# Mutating a minibinder against MobC

The target is the plasmid mobilization relaxosome protein MobC from Eggerthellaceae.

Target sequence: MSNMNRINIRVTPSEYGRIASRAKQAGFSISEYLRRTALHERDGPTIIVDDDVLKDMLRNLKGAATNVNQVAYVVNSRHRPEELLPELRRSLACIEASSEAITKLITDARNSI

Starting binder: GITLQDFVQLIYYLAGIAKNVDSNFGMLVMMKAIRYVAKGRYREALETLRNYRSSPDFDLSEEDARILDRVIDLLERRLSQ

The two are predicted to dock like this:
């Protein structure tokens, strides 16, 4: 028999549910997931994984959100805001395009598992 | 219902939160809500935001959480009429 030590922890029902969900997504038992996380062993599958591509896409989304916020601020401050609605709609289209790219990335990653 | 002014305010507040979000999860949720509002799918936007607000992974600052609560309240009031 292996020489094993046991670690006991107490968690709330909410904490249990969160831990169990994360372990399942990573493909591990709860015990294995906790062990890997505590030891910084992050070699299991992560559903949203490609750091460089995801970071670039999220940076683009953050820029699009900033632009939409600025345009919406101007539209909201105008006497006749309907005249600037096309500009707001164009800024929202940037969010749509970026979001579609991210959705495809996530969907492709899940299907490759 | 949702007026033009309500629409612009919803986009202004949601985009304002989204530009400050630090987490991948929060960013994806906020963009989903913005897309629903942009398409006039206000009930789906409301559901998305409520689920996030009650999630154990909710991660907005106190200031942005207050702004999110105002957005949820606006949607609830307009959609109950």
């Amino acid at each position: 028999m292996s020489n094993m030590n046991r670690i006991n922890i107490r968690v709330t029902p909410s904490e249990y549910g969160r831990i169990a969900s994360r372990a399942k997504q990573a493909g591990f038992s709860i015990s294995e997931y906790l062990r890997r996380t505590a030891l910084h062993e992050r070699d299991g599958p992560t559903i949203i994984v490609d750091d460089d591509v995801l970071k670039d896409m999220l940076r683009n989304l953050k820029g699009a959100a900033t632009n939409v916020n600025q345009v919406a601020y101007v539209v909201n401050s105008r006497h006749r805001p309907e005249e600037l609605l096309p500009e707001l709609r164009r800024s929202l289209a940037c969010i749509e395009a970026s979001s579609e790219a991210i959705t495809k990335l996530i969907t492709d990653a899940r299907n490759s598992i | 219902g949702i007026t033009l002014q309500d629409f612009v305010q919803l986009i202004y507040y949601l985009a304002g939160i989204a530009k400050n979000v630090d987490s991948n999860f929060g960013m994806l949720v906020m963009m989903k809500a913005i897309r629903y509002v942009a398409k006039g799918r206000y009930r789906e936007a409301l559901e998305t935001l409520r689920n996030y607000r009650s999630s154990p992974d909710f991660d907005l600052s106190e200031e942005d959480a207050r702004i999110l609560d105002r957005v949820i309240d606006l949607l609830e009031r307009r959609l109950s009429q």

All structures and binding outcomes here are computed predictions, not experimental measurements.

## 1. R35Y/K39N

The predicted outcome of R35Y/K39N is a large loss of binding. Binder residues R35 and K39, on helix 2, both form salt bridges with target E96. The neutral replacements cannot, and the variant has no reliable docking geometry. Lost charge pairing is a plausible cause, though neither mutation is tested alone.

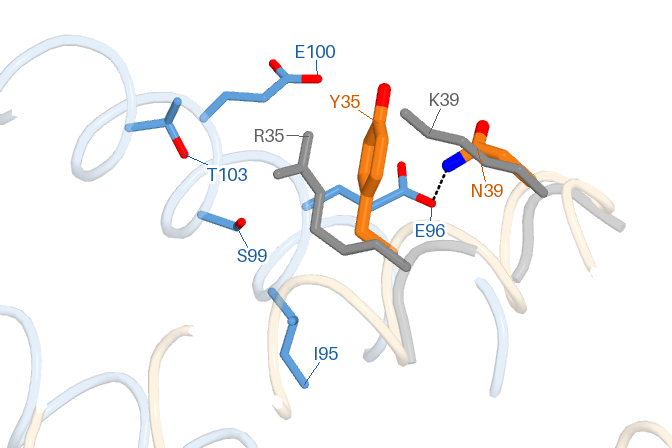
R35Y/K39N near target E96 and S99, with old side chains gray, new ones orange and target residues blue. In every panel, a dashed line is a polar contact in that particular model; only those that persist from model to model count as bonds in the text.

## 2. N24E

Modelled binding improves after N24E. This helix 2 residue rests against target L58 both before and after, so the contacts do not explain the gain. The variant replaces the starting binder as the incumbent.

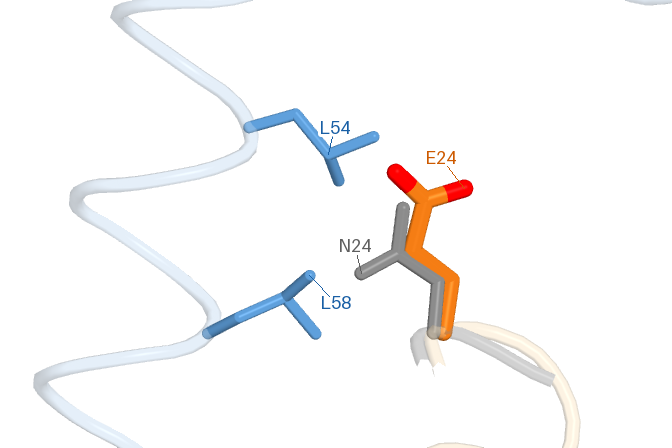
N24E beside target L54 and L58.

## 3. M31E

The M31E variant's predicted binding is far weaker than the incumbent's. The binder's methionine, on helix 2, lies against target L61 and I95, whereas the variant cannot be placed with confidence. Burying a negative charge against these hydrocarbon side chains is probably costly.

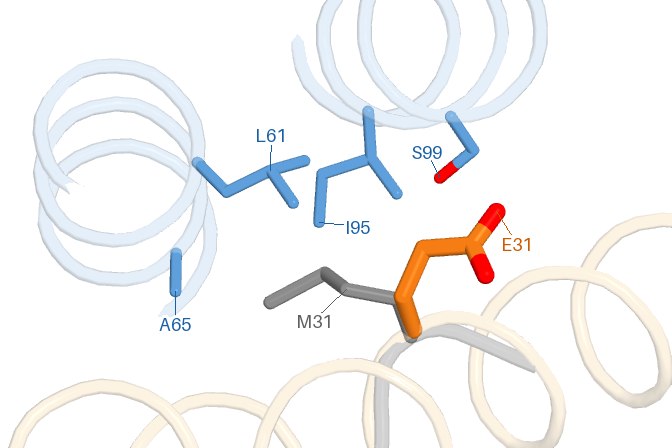
M31E overlaid on the earlier pose, near target L61 and I95.

## 4. Y12Q/M31L

The Y12Q/M31L variant is expected to bind much less tightly. On binder helix 1, Y12 covers target N69, A72 and Y73, with a backbone hydrogen bond to N69. Glutamine removes the ring, while leucine puts a branched side chain where M31 meets target L61 and I95. The binding mode becomes uncertain, and either change could be responsible.

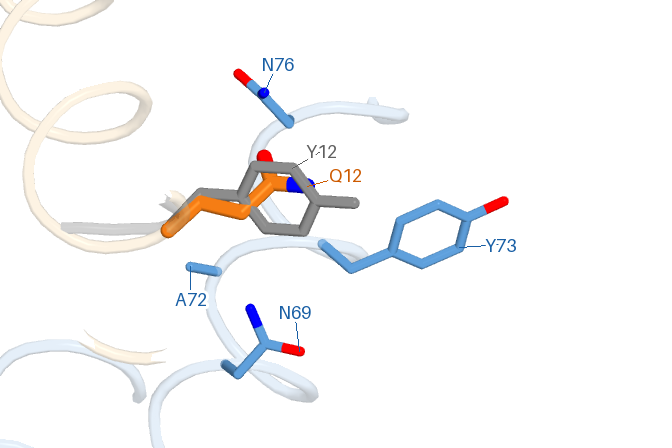
Y12Q overlaid on the earlier pose, near target N69, A72 and Y73.

## 5. G16Y/E24R

The model says G16Y/E24R greatly weakens the interface. Binder G16, on helix 1, only grazes target N69, and E24 touches target L58. No dependable complex emerges with the mutations. Crowding by tyrosine or the charge reversal could explain this, but the two cannot be separated.

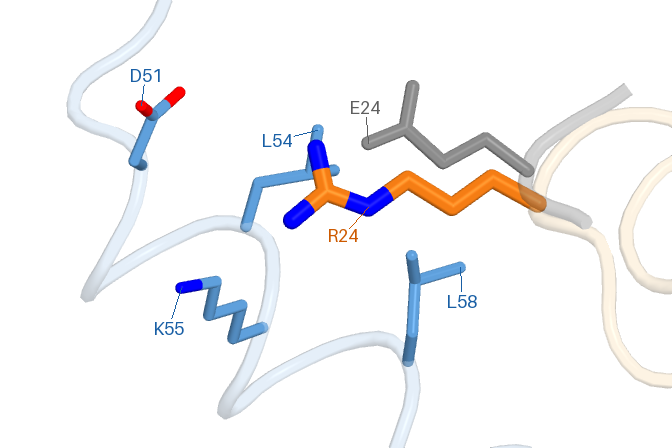
E24R overlaid on the earlier pose, near target L54, K55 and L58.

## 6. Q9Y/R35N

Computed for Q9Y/R35N: weaker binding. Binder position 9, on helix 1, loses a marginal contact with target N76. Binder N35 still touches target E96 and hydrogen-bonds to S99, but lacks arginine's salt bridge. That loss may matter, although Q9Y could also contribute.

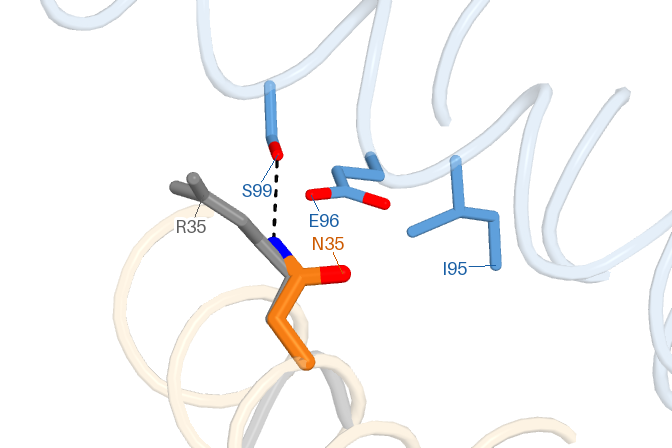
R35N near target E96 and S99, with the old binder overlaid on the new pose.

## 7. Q5R/F25E

The predicted outcome of Q5R/F25E is a gain in binding. Neither original residue engages the target consistently. Now R5, on helix 1, hydrogen-bonds to the backbone of target N76, R78 and H79 and leans against P81, which binder L4 also reaches. On helix 2, E25 forms a salt bridge with target R110.

Arginine's multiple donors suit exposed backbone carbonyls, and glutamate complements the target's positive charge, so either or both may help. The pair joins N24E in the incumbent.

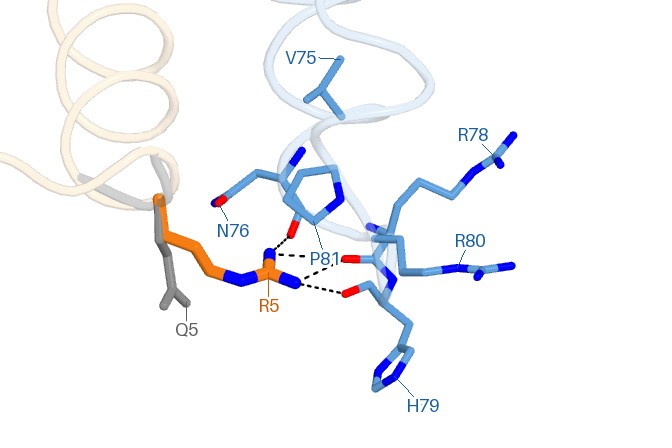
Q5R near target N76, R78, H79 and P81, with the old binder overlaid on the new pose.

## 8. V8A

Predicted binding deteriorates after V8A. The binder's valine, on helix 1, contacts target A72, V75 and N76. Alanine keeps V75 and makes a backbone hydrogen bond to N76, but loses A72. Although binder F7 gains contacts with target L88 and L92, the smaller side chain probably leaves this patch underfilled.

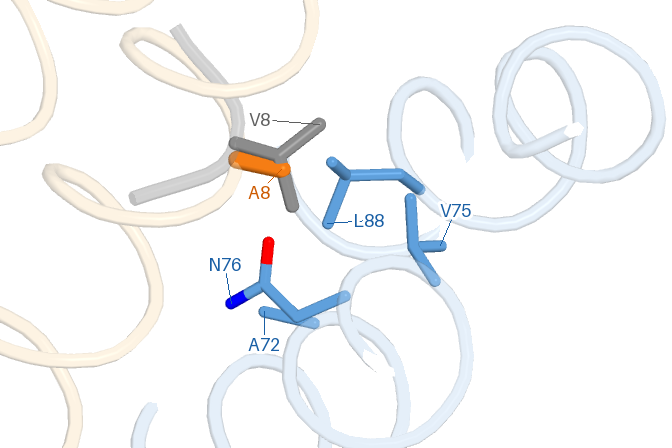
V8A among target A72, V75, N76 and L88.

## 9. K19Q

For K19Q, computed binding is on par with the incumbent's. The lysine on binder helix 1 lies along target A65, T66 and N69. Glutamine gives up N69 but adds a hydrogen bond to T66, suggesting that positive charge is dispensable here. The incumbent keeps K19.

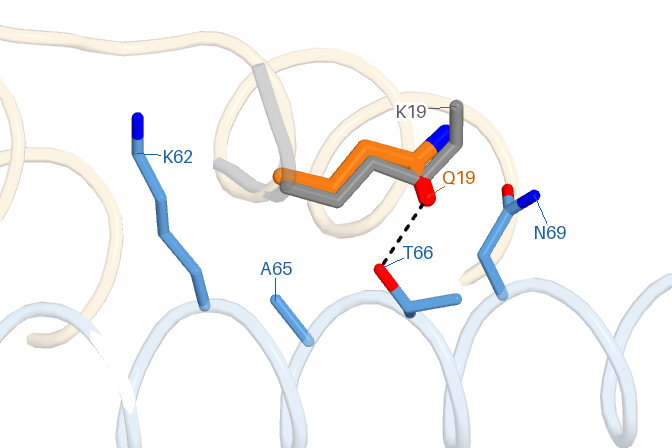
K19Q beside target A65, T66 and N69.

## 10. L4D

The L4D variant is predicted to bind more tightly. Early in binder helix 1, leucine touches target P81, E82 and L85. Aspartate keeps the last two, despite bringing its negative charge near E82, so the local contacts do not explain the gain.

Adjustments elsewhere may: binder R5 adds a hydrogen bond to target N76, and F7 reaches target L88 and L92. However, binder V8 loses target A72, and R35 loses its salt bridge to target E96. L4D is carried forward.

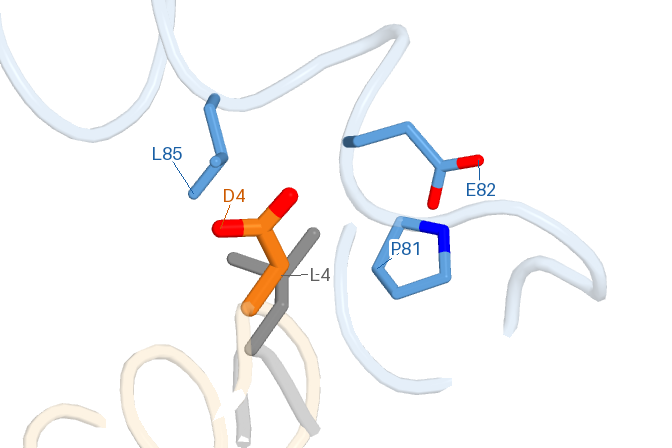
L4D near target P81, E82 and L85.

## 11. Q9P

The model says Q9P severely weakens the interface. Both binder residues merely brush target N76, but proline lacks the backbone NH that a helix needs and probably distorts helix 1. Consistent with that, binder D4 loses contact with target E82 and L85. The return of the V8 contact and R35 salt bridge does not compensate.

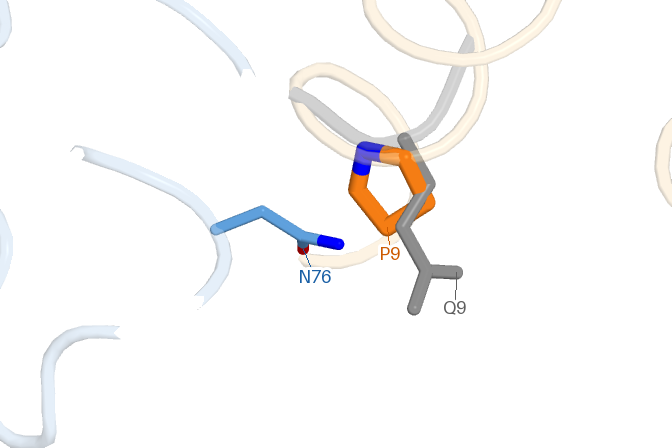
Q9P beside target N76.

## 12. M31H

Computed for M31H: essentially unaltered binding. Binder M31 contacts target L61, I95 and S99. Histidine loses I95 but still touches L61, hydrogen-bonding to its backbone and to S99. Nearby, binder R35 shifts from target E96 toward T103. Unlike glutamate, histidine can stay neutral, and its hydrogen bonds may offset the lost nonpolar contact. M31 stays.

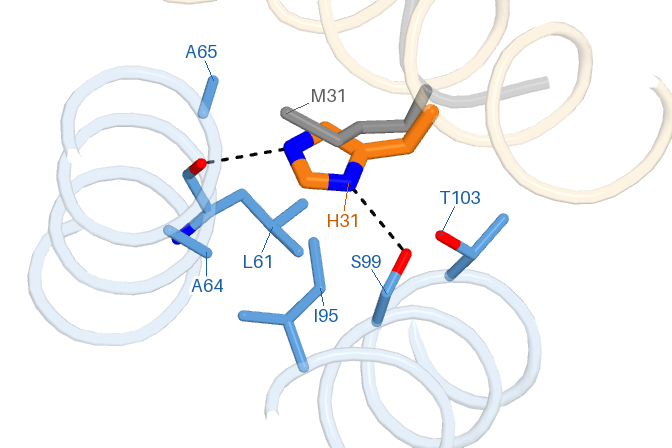
M31H among target L61, I95 and S99.

## 13. D4N

The predicted outcome of D4N is no real change in binding. Binder N4 keeps target L85 and loses both the contact and the potential repulsion with E82. The benefit of replacing leucine therefore seems not to require a negative charge; a small polar residue may suffice. D4 is retained.

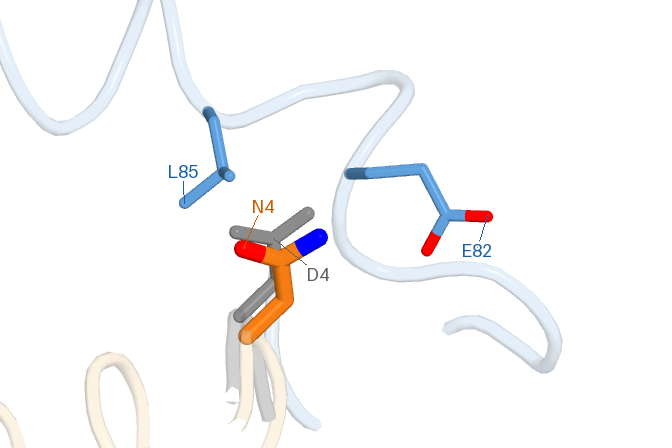
D4N near target E82 and L85.

## 14. R5T/R35Y

Modelled binding deteriorates sharply after R5T/R35Y, leaving no trustworthy pose. Threonine is probably too short to reproduce binder R5's hydrogen bonds to target N76, R78 and H79. Tyrosine replaces an arginine that lies against target E96 and E100 and hydrogen-bonds to S99. With both helices altered, neither mutation can be singled out.

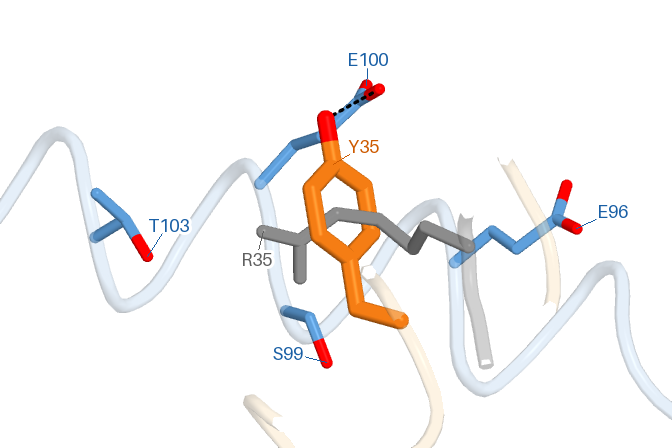
R35Y near target E96, S99 and E100.

## 15. A15S

With A15S, predicted binding matches the incumbent's. This helix 1 position contacts target V68 and N69 in both designs, and serine adds hydrogen bonds to N69, including its backbone. These may only repay the cost of taking a hydroxyl out of water. A15 remains.

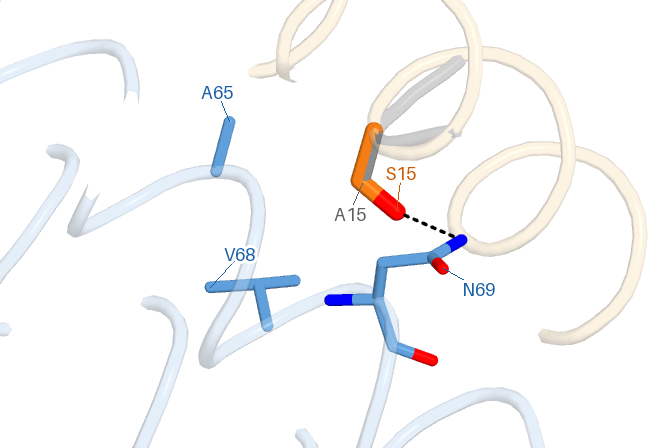
A15S beside target V68 and N69.

## 16. E24Q

The E24Q variant is expected to bind less tightly. In the incumbent, binder E24 now touches target I106 and forms a salt bridge with R110. Glutamine loses both and meets target L54 instead, while binder R35 loses its hydrogen bond to target S99. Because the two side chains are similar in size, the result points to a role for the charge. E24 stays.

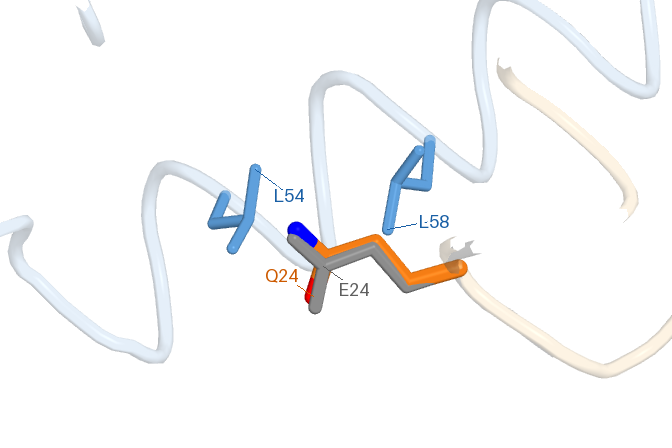
E24Q near target L54 and L58, with the old binder overlaid on the new pose.

## What the predictions favor for MobC

The best design comes from step 10 and carries L4D/Q5R/N24E/F25E. Its interface is modelled with confidence, and its predicted binding is far stronger than the starting binder's.

Final binder: GITDRDFVQLIYYLAGIAKNVDSEEGMLVMMKAIRYVAKGRYREALETLRNYRSSPDFDLSEEDARILDRVIDLLERRLSQ

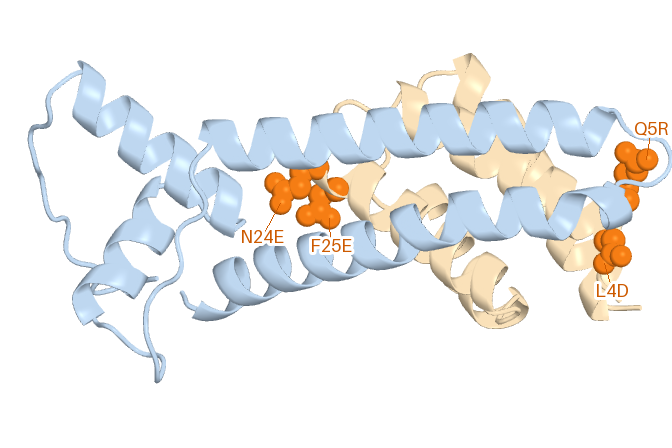
The final complex, with the target pale blue, the binder pale orange and mutated side chains as orange spheres.

The predictions favor a largely nonpolar core. Binder F7, V8 and I11 cover target V75, L85, L88 and L92, while Y12 lies against target A72 and Y73. Binder M27, L28 and M31 cover target L58, L61, I95 and I106. Of these positions, only 8 and 31 are varied alone: valine beats alanine at 8, and methionine or histidine suits 31.

Around that core, the favored binder has arginine at 5 for the target's N76–H79 backbone, acids at 24 and 25 for target R110, D22 opposite target K62, and arginine at 35 near target E96, S99 and E100. Support for R5, E25 and R35 comes from paired mutations, and D22 is untested. Binder position 4 prefers aspartate or asparagine to leucine, while 15 tolerates serine and 19 glutamine.

The predictions argue against glutamate at binder position 31, proline at 9, shrinking V8 and neutralizing E24, and they suggest caution in replacing R5, Y12 or R35.